Computed mutations of a 75-residue minibinder against a GNAT family protein

The target is a GNAT family protein from Bacteroidota, a member of a family known for moving acyl groups from acyl-coenzyme A onto other molecules. The structures and the binding outcomes described here all come from computation; none has been measured at the bench.

Target sequence: MNLIKTPLVLKGQLIELVSLDKAHFDALEKLASEEKIWQFYPFDLANPENFKATLPAALEERERGSQFPFTIFYKEQIIGSTRYMDIQPKHKKLEIGFTWMQSDYWGSGINTECKFLLLQYCFEYLDIQRVHIKTDETNIRSRKAIEKIGGQFEGIIRNDMVRDNGTKRNSASYSIIDQDWQHVKAHLLQMLGVTVLD

Starting design: MSKEEFLKNKEEVQKYLDENGFPKEKKDYKPIMIIGSLDEDGRELMRAIFLSSKGKELSVLFDAETGEYIEKEEK

Folding the sequences together gives this model.
């Protein structure tokens, strides 16, 4: 039996994370055409055929219980996606990743709330003890963002991936564990309290 | 649950909270998260989570279809 069942919705002050549904596919495919979303992504997802294939595959991974994809809604509009990945209930751990959104929303506090919703749900309602977050070693902006929310650096995963262009990617690896969560939660809530614009 | 059903349930949850004194009797509580999910029997649930200025957390669980109050938890 899978750890997480559909439908699932996590709603915050700014965004809603809604279980990926086929009805979301067209909107997500349109957003994915923005090439700069994928600048640090190892896969050529600005290519429409490649991106389209990820969506039914995500639903299959959800059926297997290995991933749980969400669509990100802001003010009734789809703006991107995020996932629980590498879900391992036996070891009480998962990864948060494949987080992407329309570039207009970068630096707006939306990513902070996205992480808050995912972290609170998995730590407090799924009995998770470890969340892994990784990013391209060279993506300094992403690394700083992970550190800002309380991610603890664990090292560089050497030759973690082969990019679609054939080059090798090293990944910077971070974690948040259950012992960290109450401190991370308070910090995230403080960050979100200053964005009361609605 | 569809997006439209979730939005309708969210409005009804807020109405229920208003009518039963949550959080208007405790004006320093603000909503921080709403969770829409299923229980093990397929019942649709709605959980509203609030935080006070003093750091107290209130969690209220409803049956999303009937609006029946199921439980309340403070931390």
């Amino acid at each position: 039996m899978n750890l997480i069942k559909t439908p699932l919705v996590l709603k915050g002050q700014l965004i809603e994370l809604v279980s990926l549904d086929k009805a979301h596919f067209d909107a997500l495919e349109k957003l994915a055409s923005e090439e700069k979303i994928w600048q640090f992504y190892p896969f050529d997802l600005a290519n429409p055929e490649n991106f389209k294939a990820t969506l039914p595959a995500a639903l299959e991974e959800r059926e297997r219980g290995s991933q749980f994809p969400f669509t990100i809604f802001y003010k009734e509009q789809i703006i991107g996606s995020t996932r629980y990945m590498d879900i391992q209930p036996k070891h009480k751990k998962l990864e948060i990743g494949f987080t992407w959104m329309q570039s207009d929303y970068w630096g707006s506090g939306i990513n902070t709330e996205c992480k808050f919703l995912l972290l609170q749900y998995c730590f407090e309602y799924l009995d998770i003890q470890r969340v892994h977050i990784k990013t391209d070693e060279t993506n300094i902006r992403s690394r700083k963002a992970i550190e800002k929310i309380g991610g603890q650096f664990e090292g560089i995963i050497r030759n973690d991936m082969v990019r679609d262009n054939g080059t090798k990617r090293n990944s910077a690896s971070y974690s948040i564990i259950d012992q960290d969560w109450q401190h991370v939660k308070a910090h995230l809530l403080q960050m979100l309290g200053v964005t009361v614009l609605d | 649950m569809s997006k439209e059903e979730f939005l309708k349930n969210k409005e009804e949850v807020q109405k229920y909270l208003d009518e039963n004194g949550f959080p208007k009797e405790k004006k320093d509580y603000k909503p921080i998260m709403i969770i829409g999910s299923l229980d093990e029997d397929g019942r649709e649930l709605m959980r509203a989570i609030f935080l006070s200025s003093k750091g107290k957390e209130l969690s209220v669980l409803f049956d999303a279809e009937t609006g029946e109050y199921i439980e309340k938890e403070e931390k």

The starting design lays its first strand against the target strand that contains L8 to K11. Backbone hydrogen bonds join the binder's I34 to the target's K11 and the binder's G36 to the target's V9. Side chains from the same binder strand reach nonpolar ground: M33 contacts L10, L117 and Q120, I35 sits among L10, Y121 and Y125, I32 meets L189, and L38 meets P7. On the second strand, R47 and I49 both rest on Y125. Charged pairs surround this core, with the binder's K3, K10, E57 and K75 facing the target's E76, E16, K185 and E124. Each design below is the working design plus the mutations named, and it replaces the working design only if it is predicted to bind better.

The first design combines K10E and M33N. In the working design, K10 sits in a loop, where it pairs with the target's E16 and lies against K11, a like charge. M33 is a central strand residue touching L10, L117 and Q120. The model sees little difference between the two designs, and the working design stays. E10 has no lasting target contact, while N33 keeps L117 and forms a hydrogen bond to Q120. That polar contact may partly offset the lost nonpolar surface, though the paired mutations cannot be separated.

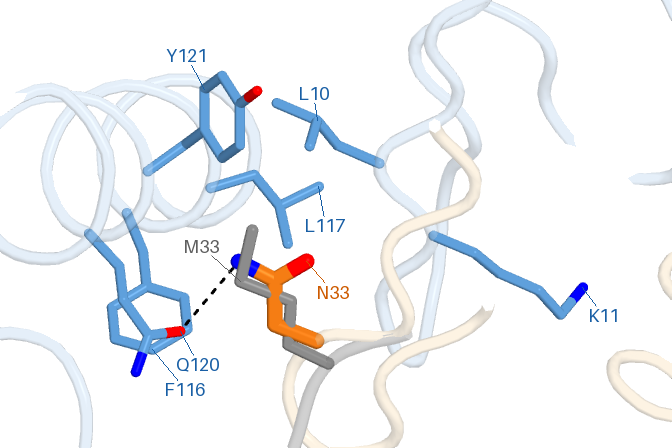
Close-up of M33N, with the old side chain gray, the new one orange and target residues L10, K11, F116, L117, Q120 and Y121 blue. The close-ups each come from a single predicted structure, whose polar contacts are dashed; some don't hold up in repeat predictions, and the text doesn't count them.

The next design carries I32V and M33K. I32 contacts the target's L189, and M33 has the same three partners as before. This design is much less likely to bind, by the model, and is dropped. No reliable placement emerges, so there are no new contacts to interpret. A charged lysine probably suits the nonpolar surface around L10 and L117 poorly, but the share owed to each mutation is unknown.

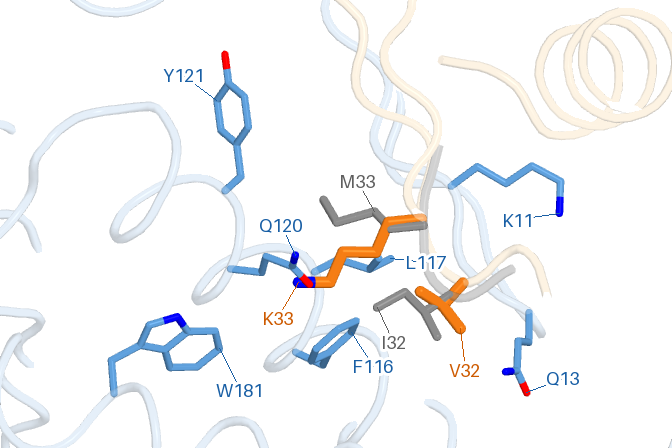
Close-up of I32V and M33K, with the variant laid onto the earlier design's pose near K11, Q13, F116, L117, Q120, Y121 and W181.

S37M changes a first-strand residue that only grazes the target's P7 and L8. The prediction hardly moves, and the working design is kept. M37 still makes only slight contact with P7, while the backbone of P31 gains a hydrogen bond to Q13. The longer side chain apparently finds little extra surface here.

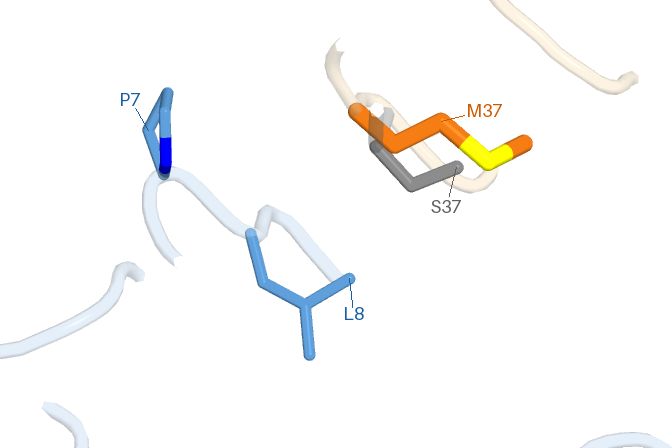
Close-up of S37M beside target residues P7 and L8.

R47L removes a positive charge from the second strand, where R47 lies against the target's Y125. The two designs come out level in the prediction, so the working design remains. L47 also rests on Y125, and P31 again gains its backbone hydrogen bond to Q13. Contact with the tyrosine ring does not seem to depend on the arginine's charge.

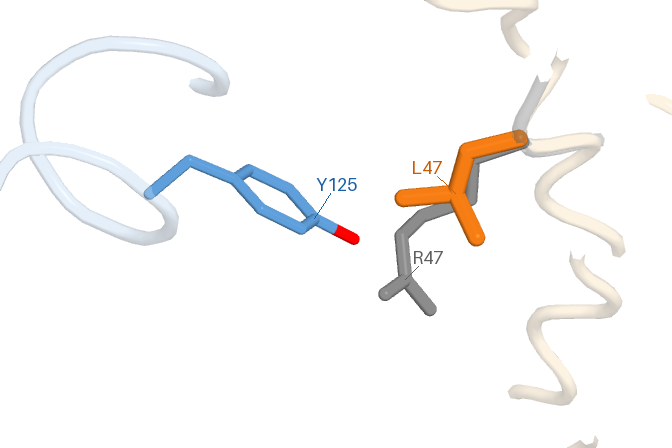
Close-up of R47L at target residue Y125.

K3R and I34R are made together. K3, on the first helix, contacts the target's F73 and pairs with E76; I34 contributes its backbone hydrogen bond to K11. The predicted standing is essentially unchanged, and the pair is not carried forward. R3 now forms salt bridges with both E16 and E76 and touches V18 and F73, while R34 keeps the backbone bond. Arginine preserves the positive charge at position 3, which fits its acidic neighbors.

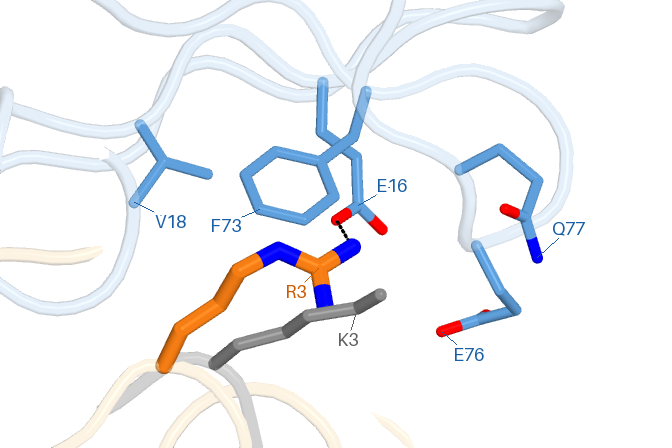
Close-up of K3R with target residues E16, V18, F73, E76 and Q77.

Another paired design has L7E and I49V. L7, on the first helix, lightly touches the target's E16 and E76, and I49, on the second strand, rests on Y125. No meaningful change is predicted, and the working design stands. E7 has no lasting contact, as might be expected of a negative charge near two glutamates. V49 makes only light contact with Q120 and Y125. Elsewhere, I32 reaches F116 and P31 gains its backbone bond to Q13.

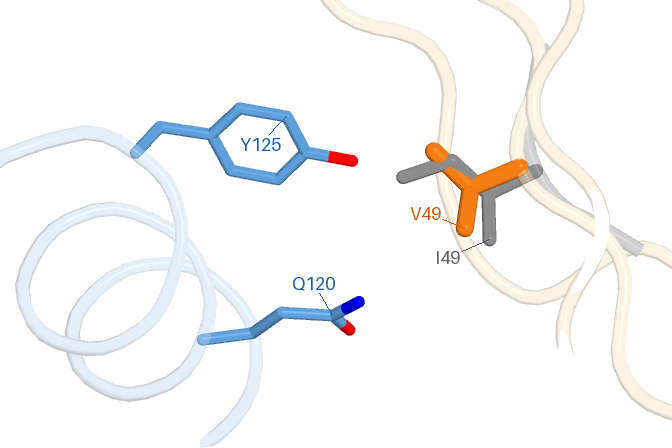
Close-up of I49V near target residues Q120 and Y125.

Y29R and S52A alter a loop residue and a second-strand residue, neither of which has a lasting target contact. This design comes out ahead in the prediction and becomes the working design. R29 still lacks a steady partner, and A52 lightly touches V196 and L197. New contacts appear elsewhere: K3 pairs with E16, E4 pairs with K11, and P23 rests on L197. The small nonpolar alanine is compatible with the target's nonpolar tail, but the gain cannot be assigned to either mutation.

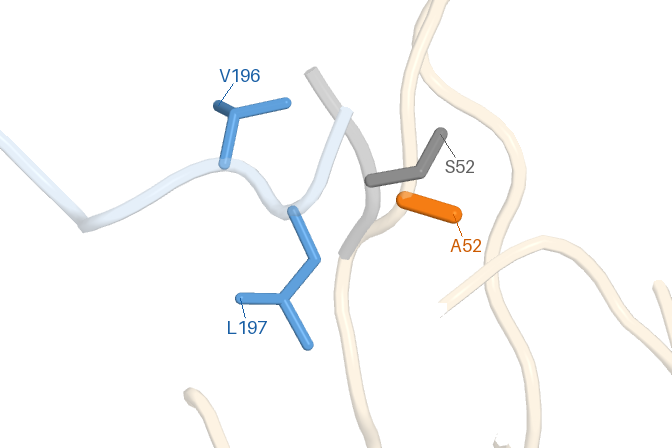
Close-up of S52A near target residues V196 and L197.

E40Y is tested on this new background. E40, in a loop, makes slight contact with the target's K5. The result is a near tie, and the mutation is not kept. Y40 rests more fully on K5, so the larger aromatic side chain gains surface while giving up a charge opposite to lysine's. Those effects may roughly cancel.

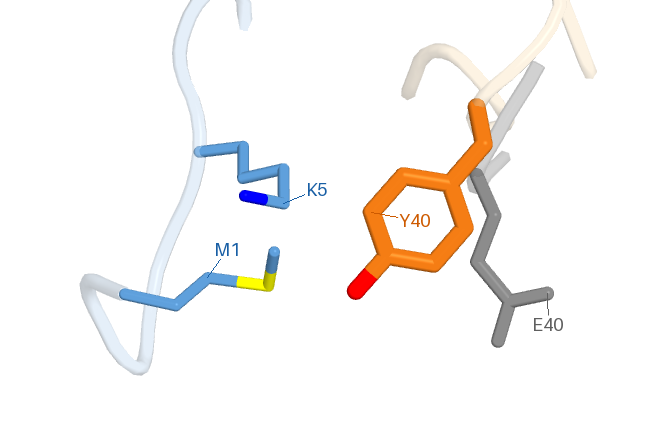
Close-up of E40Y with target residues M1 and K5.

K26A shortens a loop side chain that lies against the target's L197. The mutant falls behind in the prediction, and K26 stays. A26 still touches L197, and L51 gains contact with L189, but the salt bridge between the binder's E4 and the target's K11 disappears. Alanine offers less side-chain surface, which may contribute to the loss.

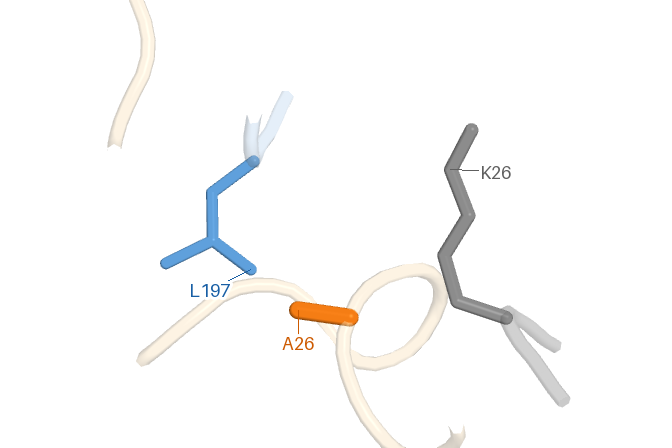
Close-up of K26A at target residue L197, with the old binder laid onto the new pose.

F22H replaces another loop residue that rests on the target's L197. Predicted binding is about the same, and F22 is retained. H22 keeps the contact with L197, although the K3 pairing with E16 and the I32 contact with V194 are lost. Histidine is also a ring, which may be enough to preserve the local contact.

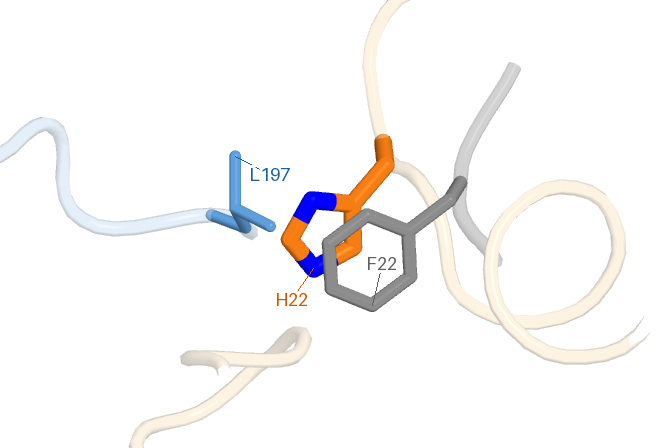
Close-up of F22H at target residue L197.

I35Y acts at the middle of the first strand, where I35 touches the target's L10, Y121 and Y125. The model makes this design far less likely to bind, and the mutation is rejected. It yields no dependable pose from which to read new contacts. Tyrosine's greater bulk and its polar hydroxyl may be poorly accommodated where isoleucine fits.

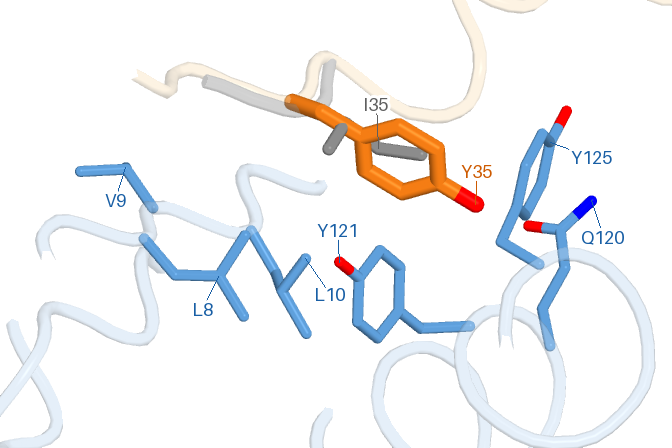
Close-up of I35Y with target residues L8, V9, L10, Q120, Y121 and Y125.

D28A and M33L come next. D28 is a loop residue without a lasting contact, while M33 now touches the target's L10, L117, Q120 and Y121. Together they are less likely to bind, by the model, and neither is adopted. A28 remains without a partner; L33 keeps L10, L117 and Q120 but loses Y121, as I32 gains F116. Leucine's shorter reach may explain the missing contact, but not necessarily the whole decline.

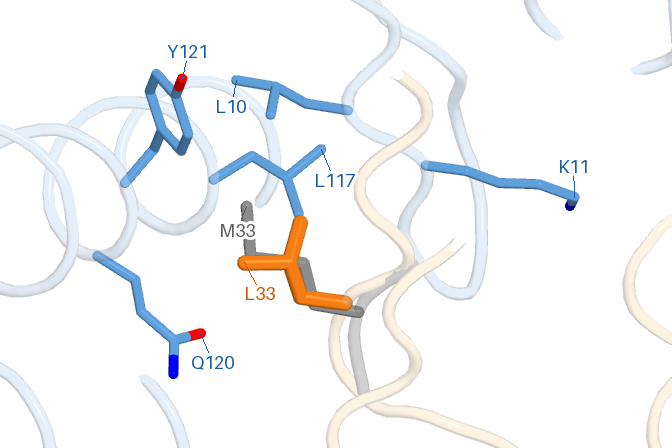
Close-up of M33L with target residues L10, K11, L117, Q120 and Y121.

S37E and E57T are also tried as a pair. S37 grazes the target's P7 and L8. E57, on the third strand, pairs with K185 despite the nearby like charge of E124. The combination loses ground in the prediction, and the working design is unchanged. E37 forms a hydrogen bond to Y121, and T57 forms hydrogen bonds to E124 and K185, but I32 loses V194 and M33 loses Y121. Losing the full charge pairing with K185 is one plausible cost, though S37E may matter as well.

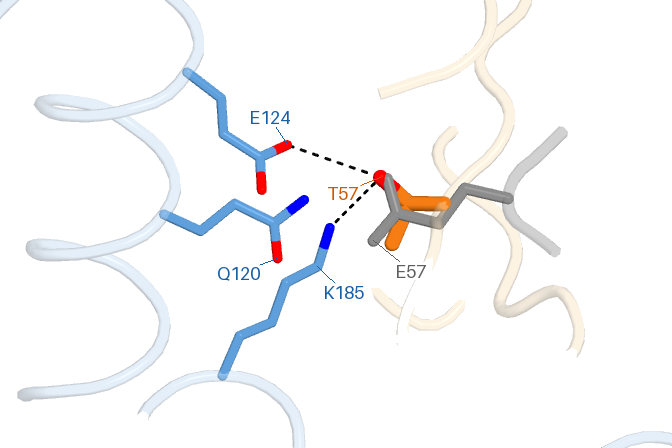
Close-up of E57T with target residues Q120, E124 and K185.

I35K returns to the residue among L10, Y121 and Y125, this time with a long, charged side chain. The predicted drop is large, and I35 remains. Again the model gives no trustworthy placement. Placing a positive charge against this mostly nonpolar patch is likely unfavorable.

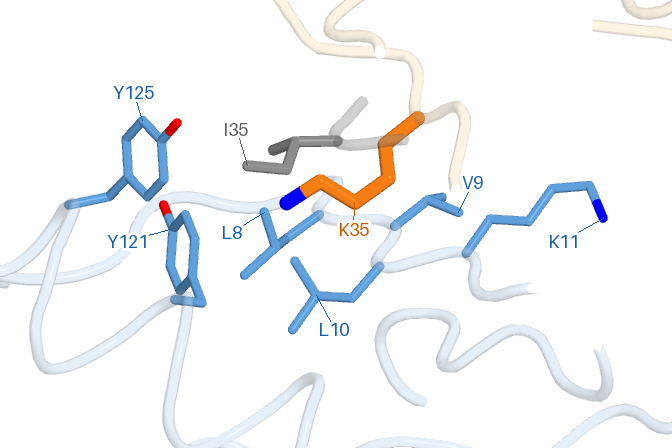
Close-up of I35K, with the variant laid onto the earlier design's pose near L8, V9, L10, K11, Y121 and Y125.

L51A trims a second-strand side chain that rests on the target's V196. The change is close to neutral by the model, and L51 is kept. A51 makes slight contact with V194 and V196. The smaller side chain retains nonpolar character but covers less surface.

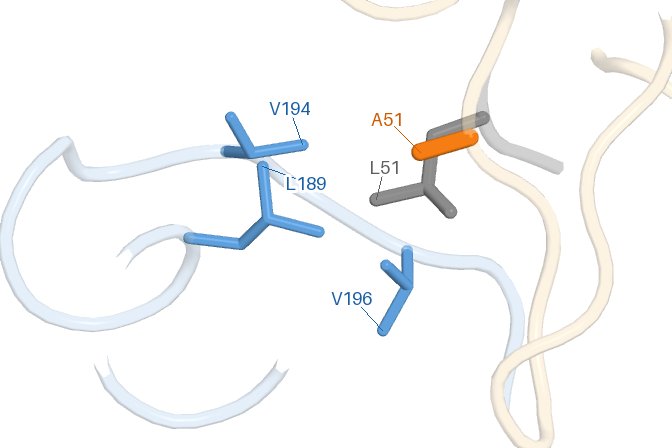
Close-up of L51A with target residues L189, V194 and V196.

I32N introduces a polar side chain on the first strand, where I32 rests on the target's V194. The design is predicted to bind less well, so I32 stays. N32 only skims K11, G12, Q13, V194 and T195. L51 shifts from V196 to L189, S53 gains a hydrogen bond to D198, and M33 loses Y121. Asparagine is probably too polar to replace isoleucine's nonpolar contact.

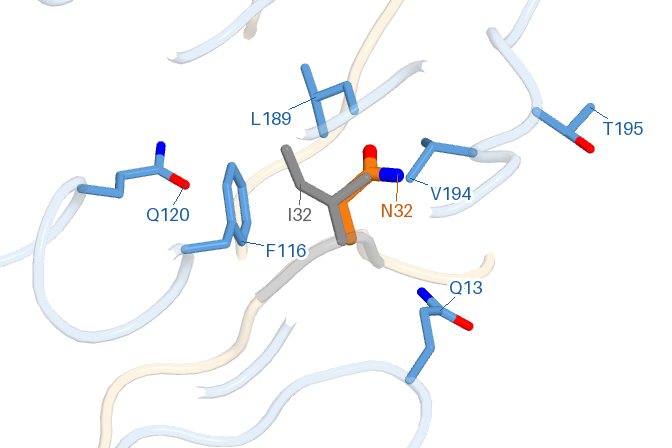
Close-up of I32N with target residues Q13, F116, Q120, L189, V194 and T195.

L51V revisits the second-strand contact with V196, using a side chain between alanine and leucine in size. It is more likely to bind, by the model, and becomes the working design. V51 rests on V194, I32 adds F116, and S53 forms a backbone-to-backbone hydrogen bond with V196; P23 loses L197. Valine may fill this site better than alanine while taking less room than leucine.

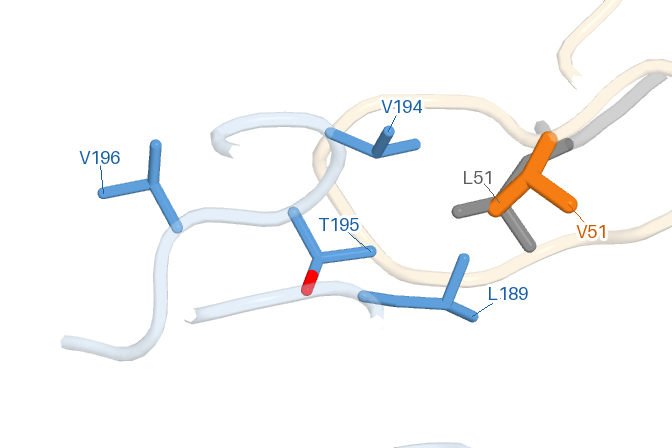
Close-up of L51V with target residues L189, V194, T195 and V196.

E25K and P31L change two loop residues. E25 has no lasting contact, and P31 only grazes the target's Q13. The pair comes out behind in the prediction and is not carried forward. K25 still has no partner, while L31 forms a backbone hydrogen bond to Q13. K30 moves from Q13 to V194, I32 trades F116 for L189, and K3 loses its pairing with E16. The contacts do not show which mutation is responsible.

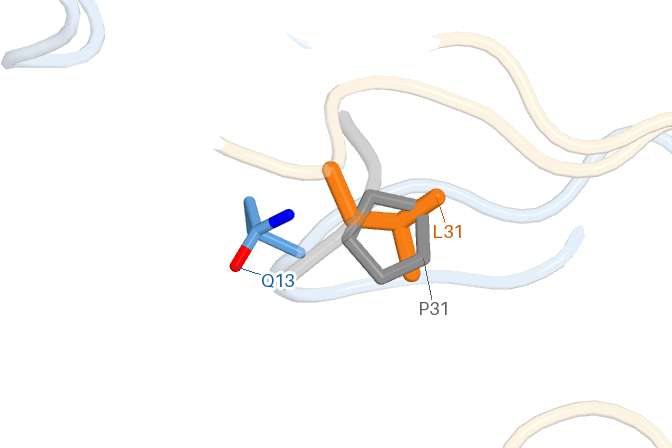
Close-up of P31L at target residue Q13.

The best design overall is therefore the starting design with Y29R, S52A and L51V, and its predicted improvement over the start is large.

Final design: MSKEEFLKNKEEVQKYLDENGFPKEKKDRKPIMIIGSLDEDGRELMRAIFVASKGKELSVLFDAETGEYIEKEEK

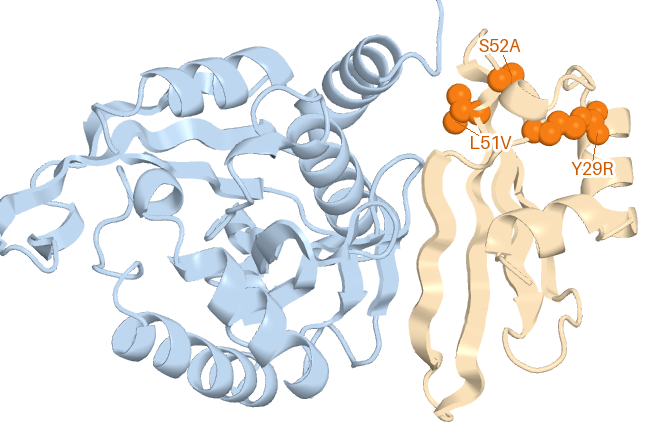
The whole final complex, with the target pale blue, the binder pale orange and the side chains that differ from the start shown as orange spheres.

For this target, the predictions favor a binder strand that pairs with V9 and K11 through its backbone and turns nonpolar side chains toward the neighboring helix. Position 35 is the most clearly restricted: isoleucine suits L10, Y121 and Y125, whereas tyrosine and lysine are both strongly disfavored. Position 32 favors isoleucine, which reaches F116 and V194 in the final design; asparagine is worse, and valine was tested only alongside M33K. At position 33, methionine is the safest choice, but the evidence is mixed: asparagine was tolerated with K10E, while lysine and leucine appeared only in pairs that lost ground.

Near the target's V194 to V196, position 51 favors valine, with leucine and alanine both predicted to be weaker. Alanine at 52 belongs to a successful pair, so its own value is unproven. K26 is worth keeping beside L197, while position 22 accepts phenylalanine or histidine. Position 47 tolerates arginine or leucine against Y125.

At the rim, a positive side chain at position 3 suits E16 and E76, and a negative one at 57 suits K185, although the loss seen with E57T is shared with S37E. The K10 pairing with E16 looks dispensable, since K10E caused no clear loss alongside M33N. Above all, the predictions advise against placing charge or extra bulk at position 35, or polar groups at position 32.